Designing a minibinder against bis(5'-nucleosyl)-tetraphosphatase

The target is bis(5'-nucleosyl)-tetraphosphatase (asymmetrical) from Chloroflexota.

Target sequence: MSSQPIERSFGVIPVYRKDGQTYFLLIRHNSGHWAFPKGHAQPGESEMETARRELREETGIRDVTLYPEPVFEENYTKTAWDNPRQTVAKTVRYFLGIVHNPRVRLQAAEVQDYKWATYDEARAIITYDASRRLLEEAAQVLELQQ

Starting binder: MSESAKTQEIKRIARAFVVPLQRAERNGGSAEALEAHLREAIRLMRERVPGNSFAESIIRYLQSRFRAWLESR

Folding the sequences together gives this model.
């Protein structure tokens, strides 16, 4: 099998609990798609540092407890933008984040909207099946903790 | 097995360790017994859901939970 370049992003599945209800934070990107907040590492950042920074930059949320395990991962292959014969392996790794203050301030140019959604609302709003699978996985982990 | 069925199976297997662990967190327990539960959960995940990244992530999570319990007792 030929070697292919790898592109990595890191993000948070943000969770807020209030009055016996569990909410997941979704953001709407400029493309119109709804997903969890994520982005690329800056030089010298760990995966969790990246995830925390991207959450803050995209949503303004700082007061979060991130858990290094379990990791929620999606993997897919895409075509390089500058070479249609070149494939790129894309990995996105998410960490569960328990948010203590749910106030959102959208300041990033690439984020149009947000929603604190129940599981059912999130399942309906999420654009891509891969992200919807991550939601299901996160919900199952939250149930294991009970 | 569909992807959703795999996720449910992973949860079912994980509970076979998590439930005894939660009891041990409340009441104390045998490290040897909990380790046996953990080994069996890992074995079943790899047998029934081979090559699944979520299963491997859950394995690491269960191992970290066991380690945390050992350190706290």
């Amino acid at each position: 099998m030929s070697s292919q370049p790898i592109e990595r992003s890191f993000g948070v599945i943000p969770v807020y609990r209030k009055d016996g209800q569990t909410y997941f934070l979704l953001i709407r990107h400029n493309s119109g798609h709804w997903a969890f907040p994520k982005g690329h590492a800056q030089p010298g950042e760990s995966e969790m540092e990246t995830a925390r920074r991207e959450l803050r930059e995209e949503t303004g949320i700082r007061d979060v407890t991130l858990y290094p395990e379990p990791v929620f991962e999606e993997n897919y292959t895409k075509t390089a933008w500058d070479n249609p014969r070149q494939t790129v392996a894309k990995t996105v790794r998410y960490f569960l984040g328990i948010v203590h203050n749910p106030r959102v301030r959208l300041q990033a140019a690439e984020v149009q909207d947000y929603k604190w959604a129940t599981y059912d609302e999130a399942r309906a709003i999420i654009t891509y099946d891969a992200s919807r699978r991550l939601l299901e996985e996160a919900a199952q982990v939250l149930e294991l903790q009970q | 097995m569909s992807e959703s069925a795999k996720t449910q199976e992973i949860k079912r297997i994980a509970r076979a360790f998590v439930v005894p662990l939660q009891r041990a967190e409340r009441n104390g327990g045998s490290a040897e017994a909990l380790e046996a539960h953990l080994r069996e959960a890992i074995r079943l995940m790899r047998e029934r859901v081979p090559g699944n990244s979520f299963a491997e992530s859950i394995i690491r999570y269960l191992q970290s939970r066991f380690r945390a319990w050992l350190e706290s007792r």

The structures and effects on binding described here are a prediction model's presumably reasonable guesses, and none has been measured.

Step 1 applies Q8E+R15Y+Y61H to the starting binder, the running best for now. In its first helix, Gln8 grazes the target's Glu136 and Gln140, and Arg15 rests on the target's Leu144. Tyr61, in its third helix, lies against the target's Glu69 and Pro70. Of the two designs, the running best is predicted to be by far the better binder. The variant finds no reliable pose, so there are no contacts to show which swap is responsible.

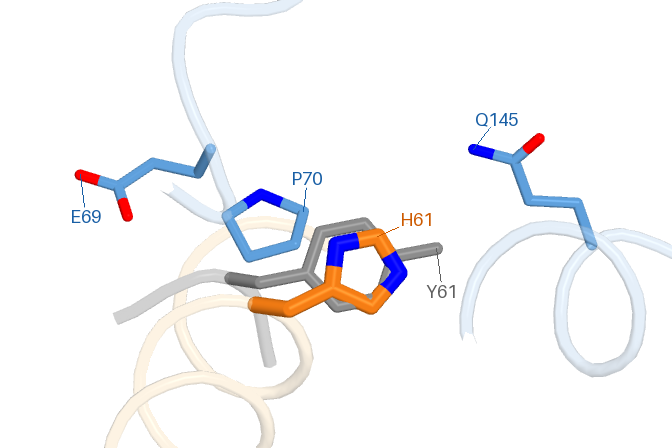
Y61H near the target's Glu69, Pro70 and Gln145, with the old side chain in gray, the new one in orange and target residues in blue. Each close-up shows one of several predicted models, with close polar atoms joined by dashes; the text goes by what most predictions agree on, which may be fewer bonds.

Step 2 is Y61W alone, replacing the tyrosine that covers the target's Glu69 and Pro70. The variant's predicted affinity is higher than that of the running best. Trp61 keeps those loop contacts and also reaches Val141, Leu144 and Gln145 on a target helix. Its larger ring probably helps by burying nonpolar surface across both loop and helix. This variant becomes the running best.

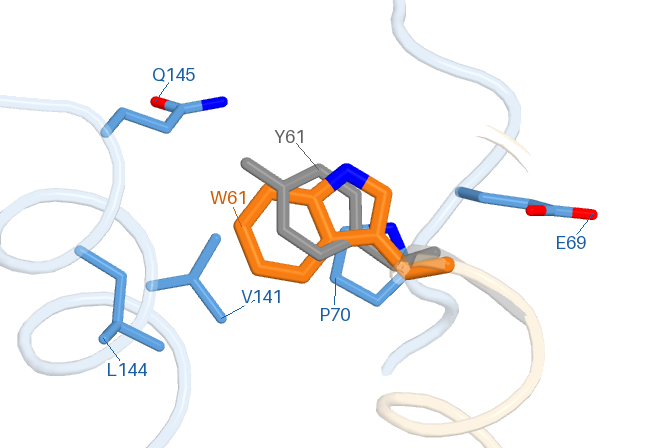
Y61W with the target's Glu69, Pro70, Val141, Leu144 and Gln145.

Step 3 is S4E+F54R. The binder's Ser4 hydrogen-bonds to the target's Glu136, while Phe54, in the third helix, sits against the target's Phe72, Glu137 and Val141. Versus the running best, the variant is predicted to bind much worse. No dependable pose emerges. Putting an acid beside a target glutamate and a charge on a largely nonpolar patch could each be costly.

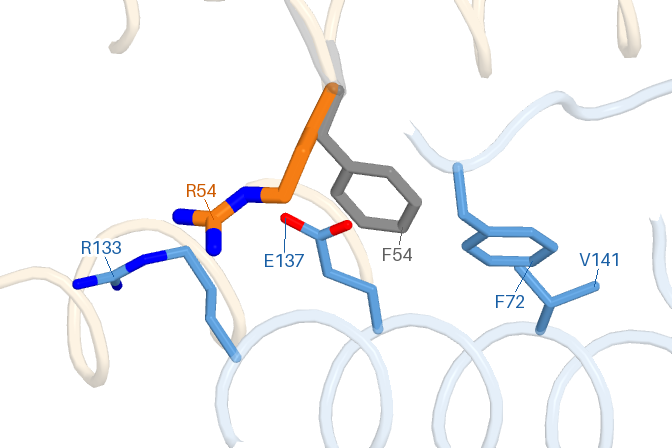
F54R laid onto the earlier design's pose, near the target's Phe72, Arg133, Glu137 and Val141.

Step 4, T7S, trims a first-helix threonine that touches the target's Glu136, Glu137 and Gln140. In the model, this likely makes the binder neither tighter nor looser. Ser7 only brushes those residues, which suggests that the threonine's methyl group adds little. The running best keeps Thr7.

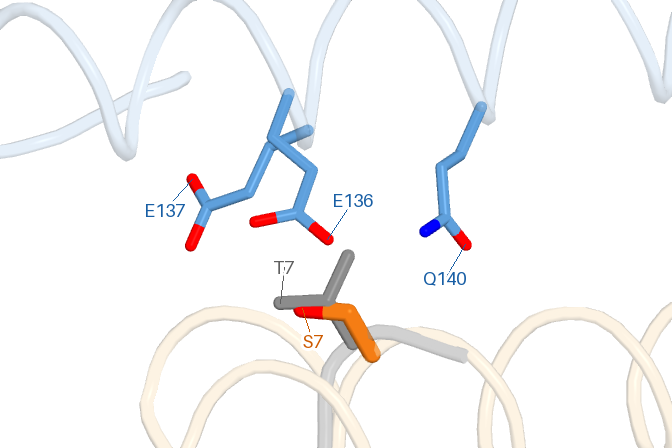
T7S with the target's Glu136, Glu137 and Gln140.

Step 5, W61L, replaces the tryptophan spanning the target's Pro70 loop and Leu144 helix. Of the two, the running best is expected to be much the stronger binder. Leu61 touches only the target's Glu69 and Pro70, and the binder's Gln22 loses its hydrogen bond to the backbone of the target's Leu144. The binder gains some loop contacts nearby, but leucine apparently lacks the breadth to cover both surfaces.

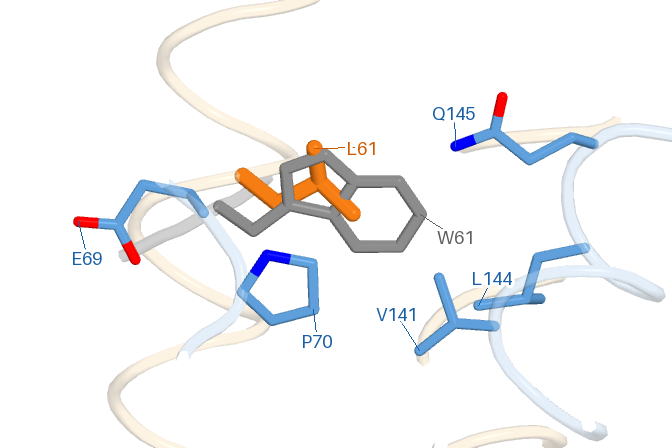
W61L with the target's Glu69, Pro70, Val141, Leu144 and Gln145.

Step 6 is S4E+T7M+R15P, all in the first helix, where Ser4 bonds to the target's Glu136, Thr7 touches its Glu136, Glu137 and Gln140, and Arg15 lies on its Leu144. The variant's computed affinity is far lower than the running best's. Glu4 finds no lasting partner, Met7 misses the target's Gln140, and the binder's Lys11 trades a salt bridge with the target's Glu143 for one with Glu136. Pro15 keeps its contact but may distort the helix, and Glu4 may be repelled.

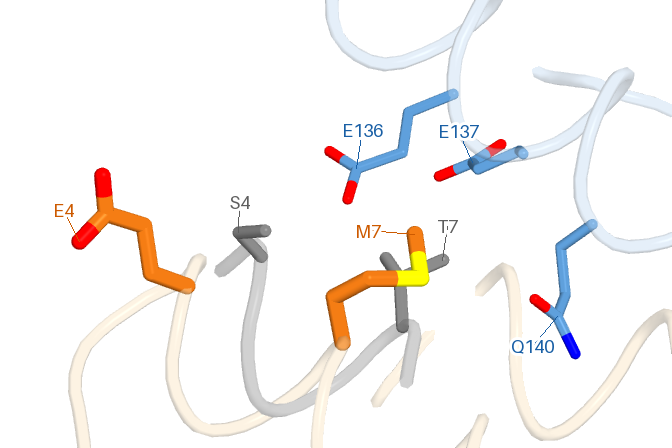
T7M and S4E with the target's Glu136, Glu137 and Gln140.

Step 7, A14V, enlarges a first-helix alanine resting on the target's Leu144. Versus the running best, it is predicted to bind far worse. Val14 still meets that leucine, but the binder's Ser4 and Thr7 lose their contacts with the target's Glu136, and Thr7 also leaves Glu137. The branched side chain may wedge the helix away from the target.

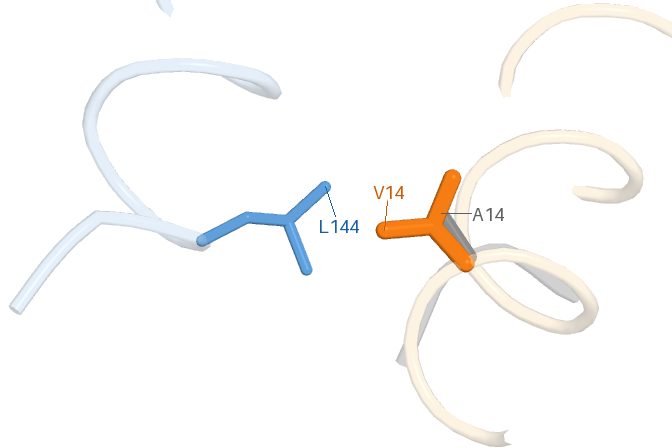
A14V beside the target's Leu144.

Step 8, E3A, removes a glutamate near the binder's N-terminus that leans on the target's Arg133. Predicted binding is about as tight as before. Ala3 makes no consistent contact, so this peripheral interaction seems dispensable. The running best retains Glu3.

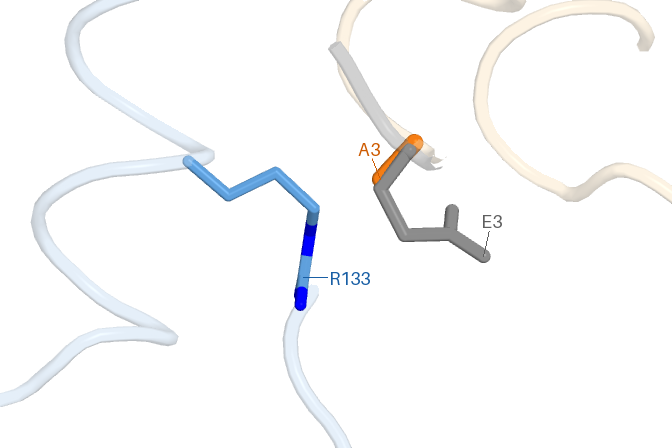
E3A beside the target's Arg133.

Step 9 is E3D+A14V+W61L. The binder's Glu3 touches the target's Arg133, Ala14 touches its Leu144, and Trp61 bridges its loop and helix. Of the two designs, the running best is the better predicted binder. Asp3 and Val14 keep their partners, while Leu61 meets only the target's Val141. The drop is smaller than with A14V or W61L alone, so the effects do not simply add. New hydrogen bonds from the binder's Thr7 and Gln8 to the target's Glu137 and Glu136 may compensate in part.

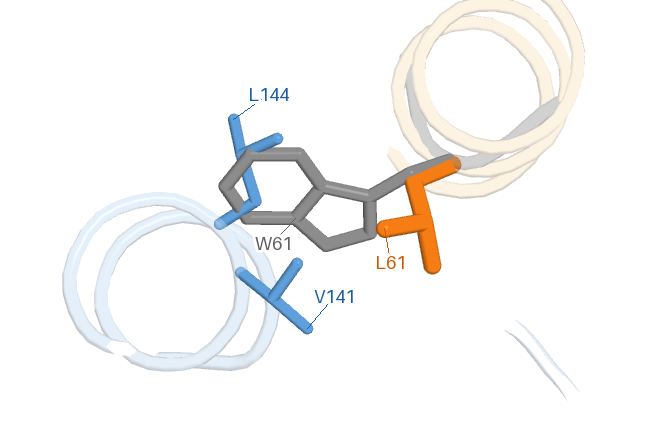
W61L near the target's Val141 and Leu144, with the old binder laid onto the new pose.

Step 10 is K11F+S53R. The binder's Lys11 lies along the target's Gln140 and Leu144, hydrogen-bonding to the former and forming a salt bridge with Glu143. Ser53, in the third helix, has no regular partner. The variant's affinity is predicted to be higher than the running best's. Phe11 covers the target's Glu137, Gln140, Val141 and Leu144, and Arg53 pairs with the target's Glu73 despite the like charge of its Arg93 nearby. Either the wider packing or the new salt bridge could explain the gain. Both swaps join Y61W in the running best.

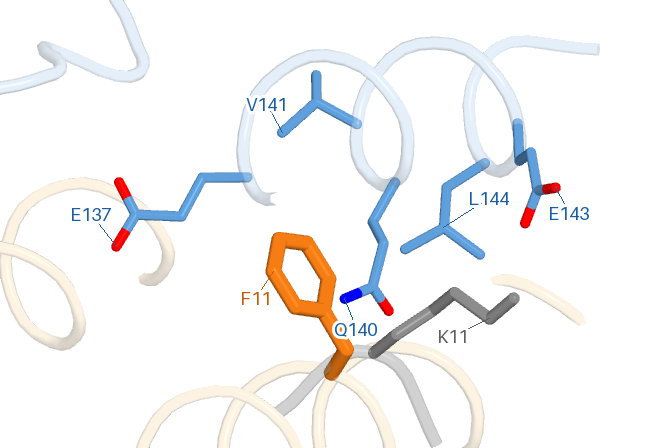
K11F with the target's Glu137, Gln140, Val141, Glu143 and Leu144.

Step 11 is F54R+R60V. In the third helix, Phe54 contacts the target's Phe72 and Glu137, and Arg60 forms a salt bridge with the target's Glu69. Versus the running best, the pair is expected to bind much worse. Arg54 pairs with the target's Glu137 but abandons Phe72 and approaches the positive Arg133. Val60 still touches the target's Glu69 but offers no charge. The new salt bridge seemingly cannot repay these losses.

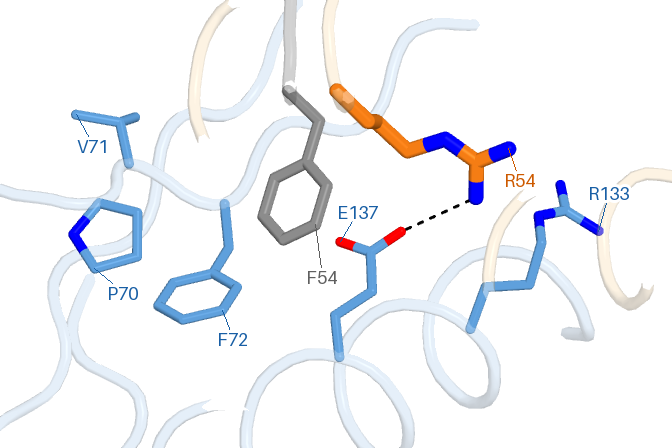
F54R with the target's Pro70, Val71, Phe72, Arg133 and Glu137.

Step 12 is F11I+R15M+F54Y. The binder's Phe11 lies along the target helix from Glu137 to Leu144, Arg15 bonds to the target's Gln140 and touches its Leu144, and Phe54 meets its Phe72 and Glu137. These swaps make for a far looser binder in the model. Ile11 loses the target's Glu137 and Val141, and Met15 loses the hydrogen bond. Tyr54 keeps its packing and adds a bond to the backbone of the target's Glu137. The first-helix losses are plausible causes, though no swap is isolated.

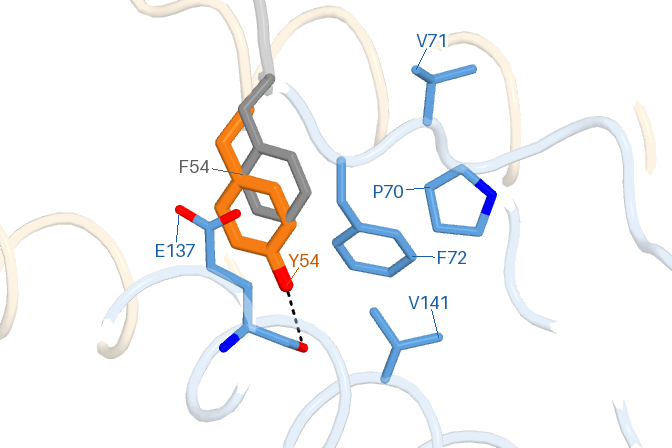
F54Y with the target's Pro70, Val71, Phe72, Glu137 and Val141.

Step 13 is S57R+W61M+R65N, all in the third helix. Ser57 sits on the target's Pro70 and hydrogen-bonds to its Glu69 and Val71 backbone, Trp61 spans its loop and helix, and Arg65 bonds to its Leu144 backbone. The running best is by a wide margin the better predicted binder. Arg57 gives up those hydrogen bonds for a salt bridge with the target's Glu73, Met61 touches only its Pro70, and Asn65 loses contact. As with leucine, a smaller residue at binder position 61 seems unable to replace the ring.

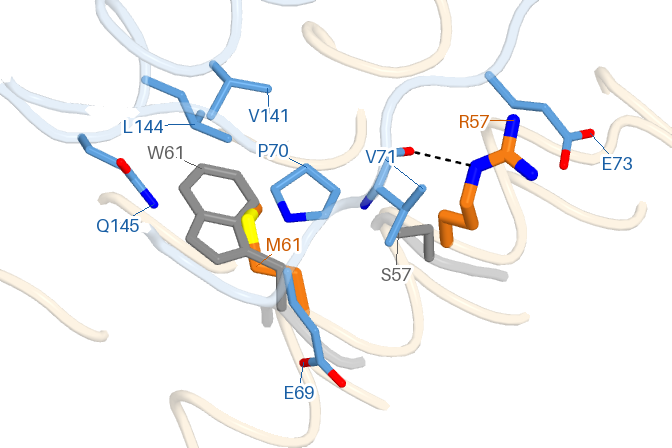
W61M and S57R with the target's Glu69, Pro70, Val71, Glu73, Val141, Leu144 and Gln145.

Step 14 is A14W+F54R+S57V. The binder's Ala14 now only skims the target's Leu144, Phe54 rests on its Phe72 and Glu137, and Ser57 bonds to its loop. The variant's modelled affinity is far below the running best's. No convincing pose is found. Crowding from Trp14, the charge of Arg54 and the loss of the Ser57 hydroxyl could all contribute.

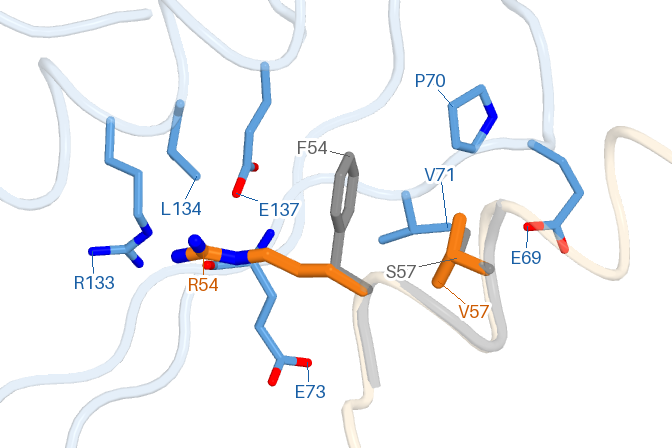
F54R and S57V laid onto the earlier design's pose, near the target's Glu69, Pro70, Val71, Glu73, Arg133, Leu134 and Glu137.

Step 15 is F11Y+Q22K+F54I. The binder's Phe11 covers the target helix, Gln22 in the first helix bonds to the backbone of the target's Leu144 and Gln146, and Phe54 meets its Phe72 and Glu137. Versus the running best, the variant is computed to bind far worse. Lys22 adds a backbone bond to the target's Glu143, but Tyr11 slips off its Leu144, and Ile54 leaves its Phe72 and scarcely reaches Glu137. Lost nonpolar packing probably outweighs the polar gain.

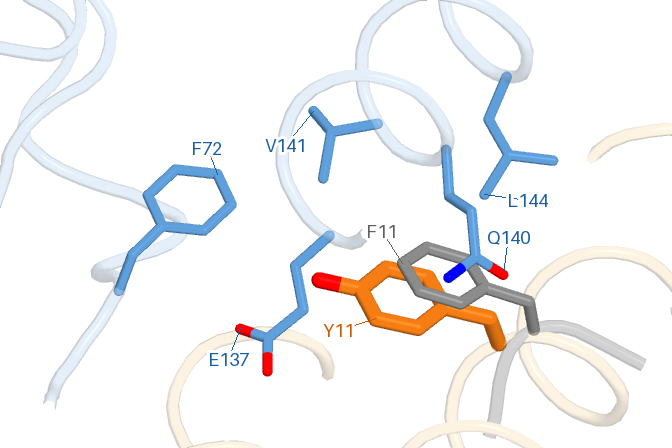
F11Y with the target's Phe72, Glu137, Gln140, Val141 and Leu144.

Step 16 is F11Y+Q22R+R53S. The binder's Phe11 and Gln22 start with those same contacts, and Arg53 pairs with the target's Glu73. The prediction is a looser binder than the running best. Arg22 gains a bond to the backbone of the target's Glu143, but Tyr11 holds only its Gln140 and Leu144, and Ser53 cannot form the salt bridge. The milder drop than in step 15 may reflect keeping the binder's Phe54.

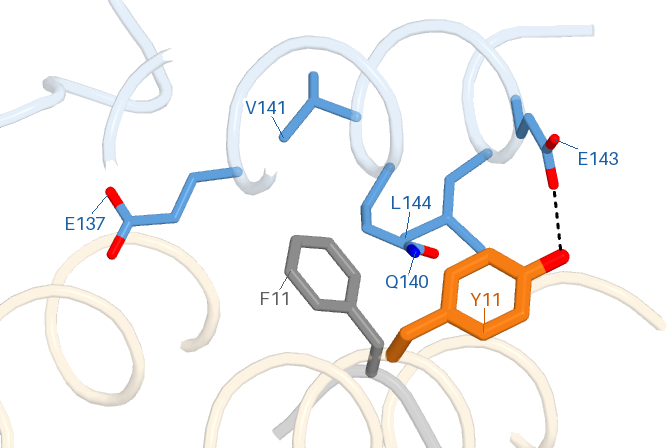
F11Y with the target's Glu137, Gln140, Val141, Glu143 and Leu144.

Step 17, R15Q, replaces the arginine that bonds to the target's Gln140 and lies on its Leu144. Of the two, the running best is expected to bind better. Gln15 keeps the packing but loses the hydrogen bond. Arginine's reach, and its positive charge near the target's Glu143, probably both suit this site.

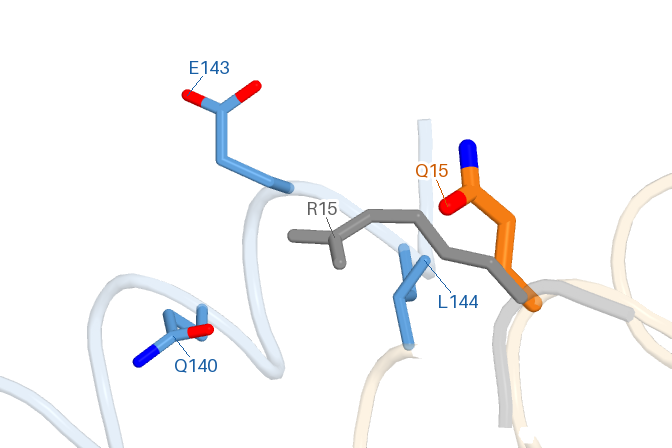
R15Q with the target's Gln140, Glu143 and Leu144.

Step 18 is S4R+T7S+F11L. By now the binder's Ser4 has no stable contact, Thr7 just grazes the target's Glu137 and Gln140, and Phe11 spans its Glu137 to Leu144. The variant's predicted affinity is higher than the running best's. Arg4 forms salt bridges with the target's Asp129 and Glu136 and lies against its Arg133, though the target's Arg123 is also close. Ser7 hydrogen-bonds to the target's Glu137, Leu11 touches its Glu137 and Gln140, and the binder's Arg15 now pairs with its Glu143. Better charge matching may drive the gain, but the swaps cannot be credited separately. All three enter the running best.

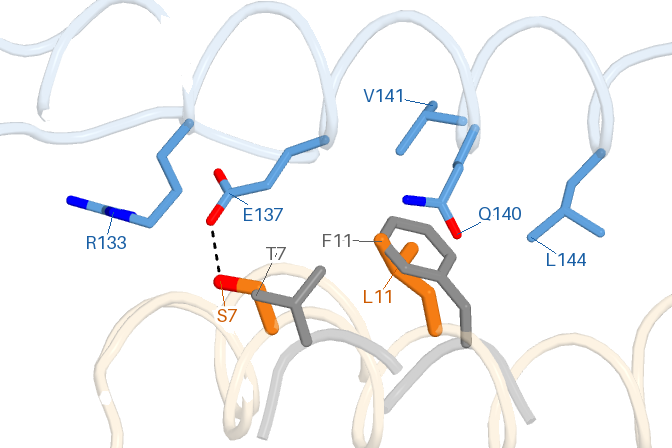
F11L and T7S with the target's Arg133, Glu137, Gln140, Val141 and Leu144.

Step 19, L11V, shortens the leucine lying on the target's Glu137 and Gln140. Versus the running best, it is predicted to bind much worse. Val11 touches the target's Gln140 and Leu144 instead, the binder's Arg4 loses the target's Asp129 and Arg133, and Ser7 stops packing against its Glu137. A side chain branched close to the backbone may seat the helix poorly, which would also fit the isoleucine in step 12.

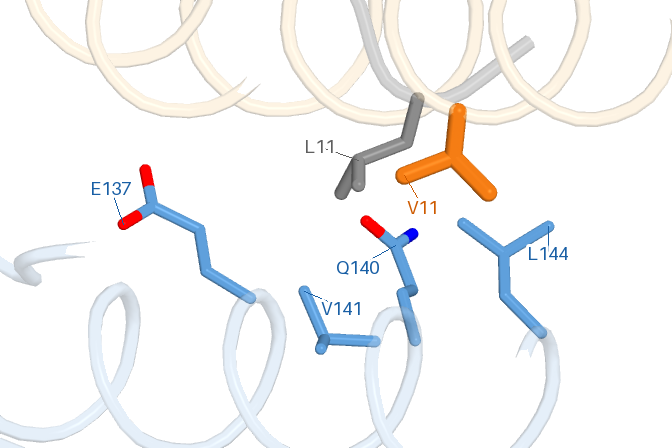
L11V with the target's Glu137, Gln140, Val141 and Leu144.

The best design overall is the step 18 variant, which carries S4R+T7S+K11L+S53R+Y61W relative to the start. It has a confidently modelled interface and is predicted to bind far better than the starting binder.

Final binder: MSERAKSQEILRIARAFVVPLQRAERNGGSAEALEAHLREAIRLMRERVPGNRFAESIIRWLQSRFRAWLESR

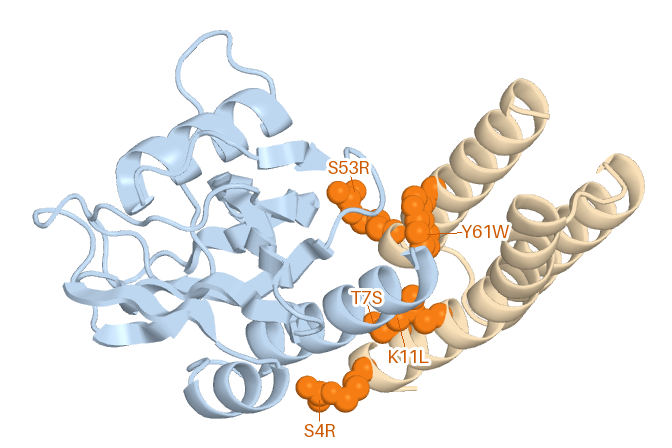
The final complex, with the target in pale blue, the binder in pale orange and side chains that differ from the start as orange spheres.

The predictions favor a binder with an aromatic center. Tryptophan at binder position 61 joins the target's Pro70 loop to its Val141 and Leu144, and is the only gain shown by a single swap. Phenylalanine at 54 covers the target's Phe72, and every variant replacing it fares much worse, although always alongside other swaps. Leucine or phenylalanine suits binder position 11, and small residues suit 14 and 57, with serine at 57 bonding to the target's loop.

Around that center, the predictions favor arginines facing the target's acids: binder position 4 toward Asp129 and Glu136, 15 toward Glu143, 53 toward Glu73, and 60 toward Glu69. Only the arginine at 15 is tested alone. The binder's Gln22 and Arg65 add hydrogen bonds to the target backbone around Leu144, while positions 3 and 7 tolerate trimming. The changes to avoid, on these predictions, are a smaller residue at 61, extra bulk at 14, valine at 11 and, less certainly, isoleucine or tyrosine at 11, arginine at 54 and glutamate at 4.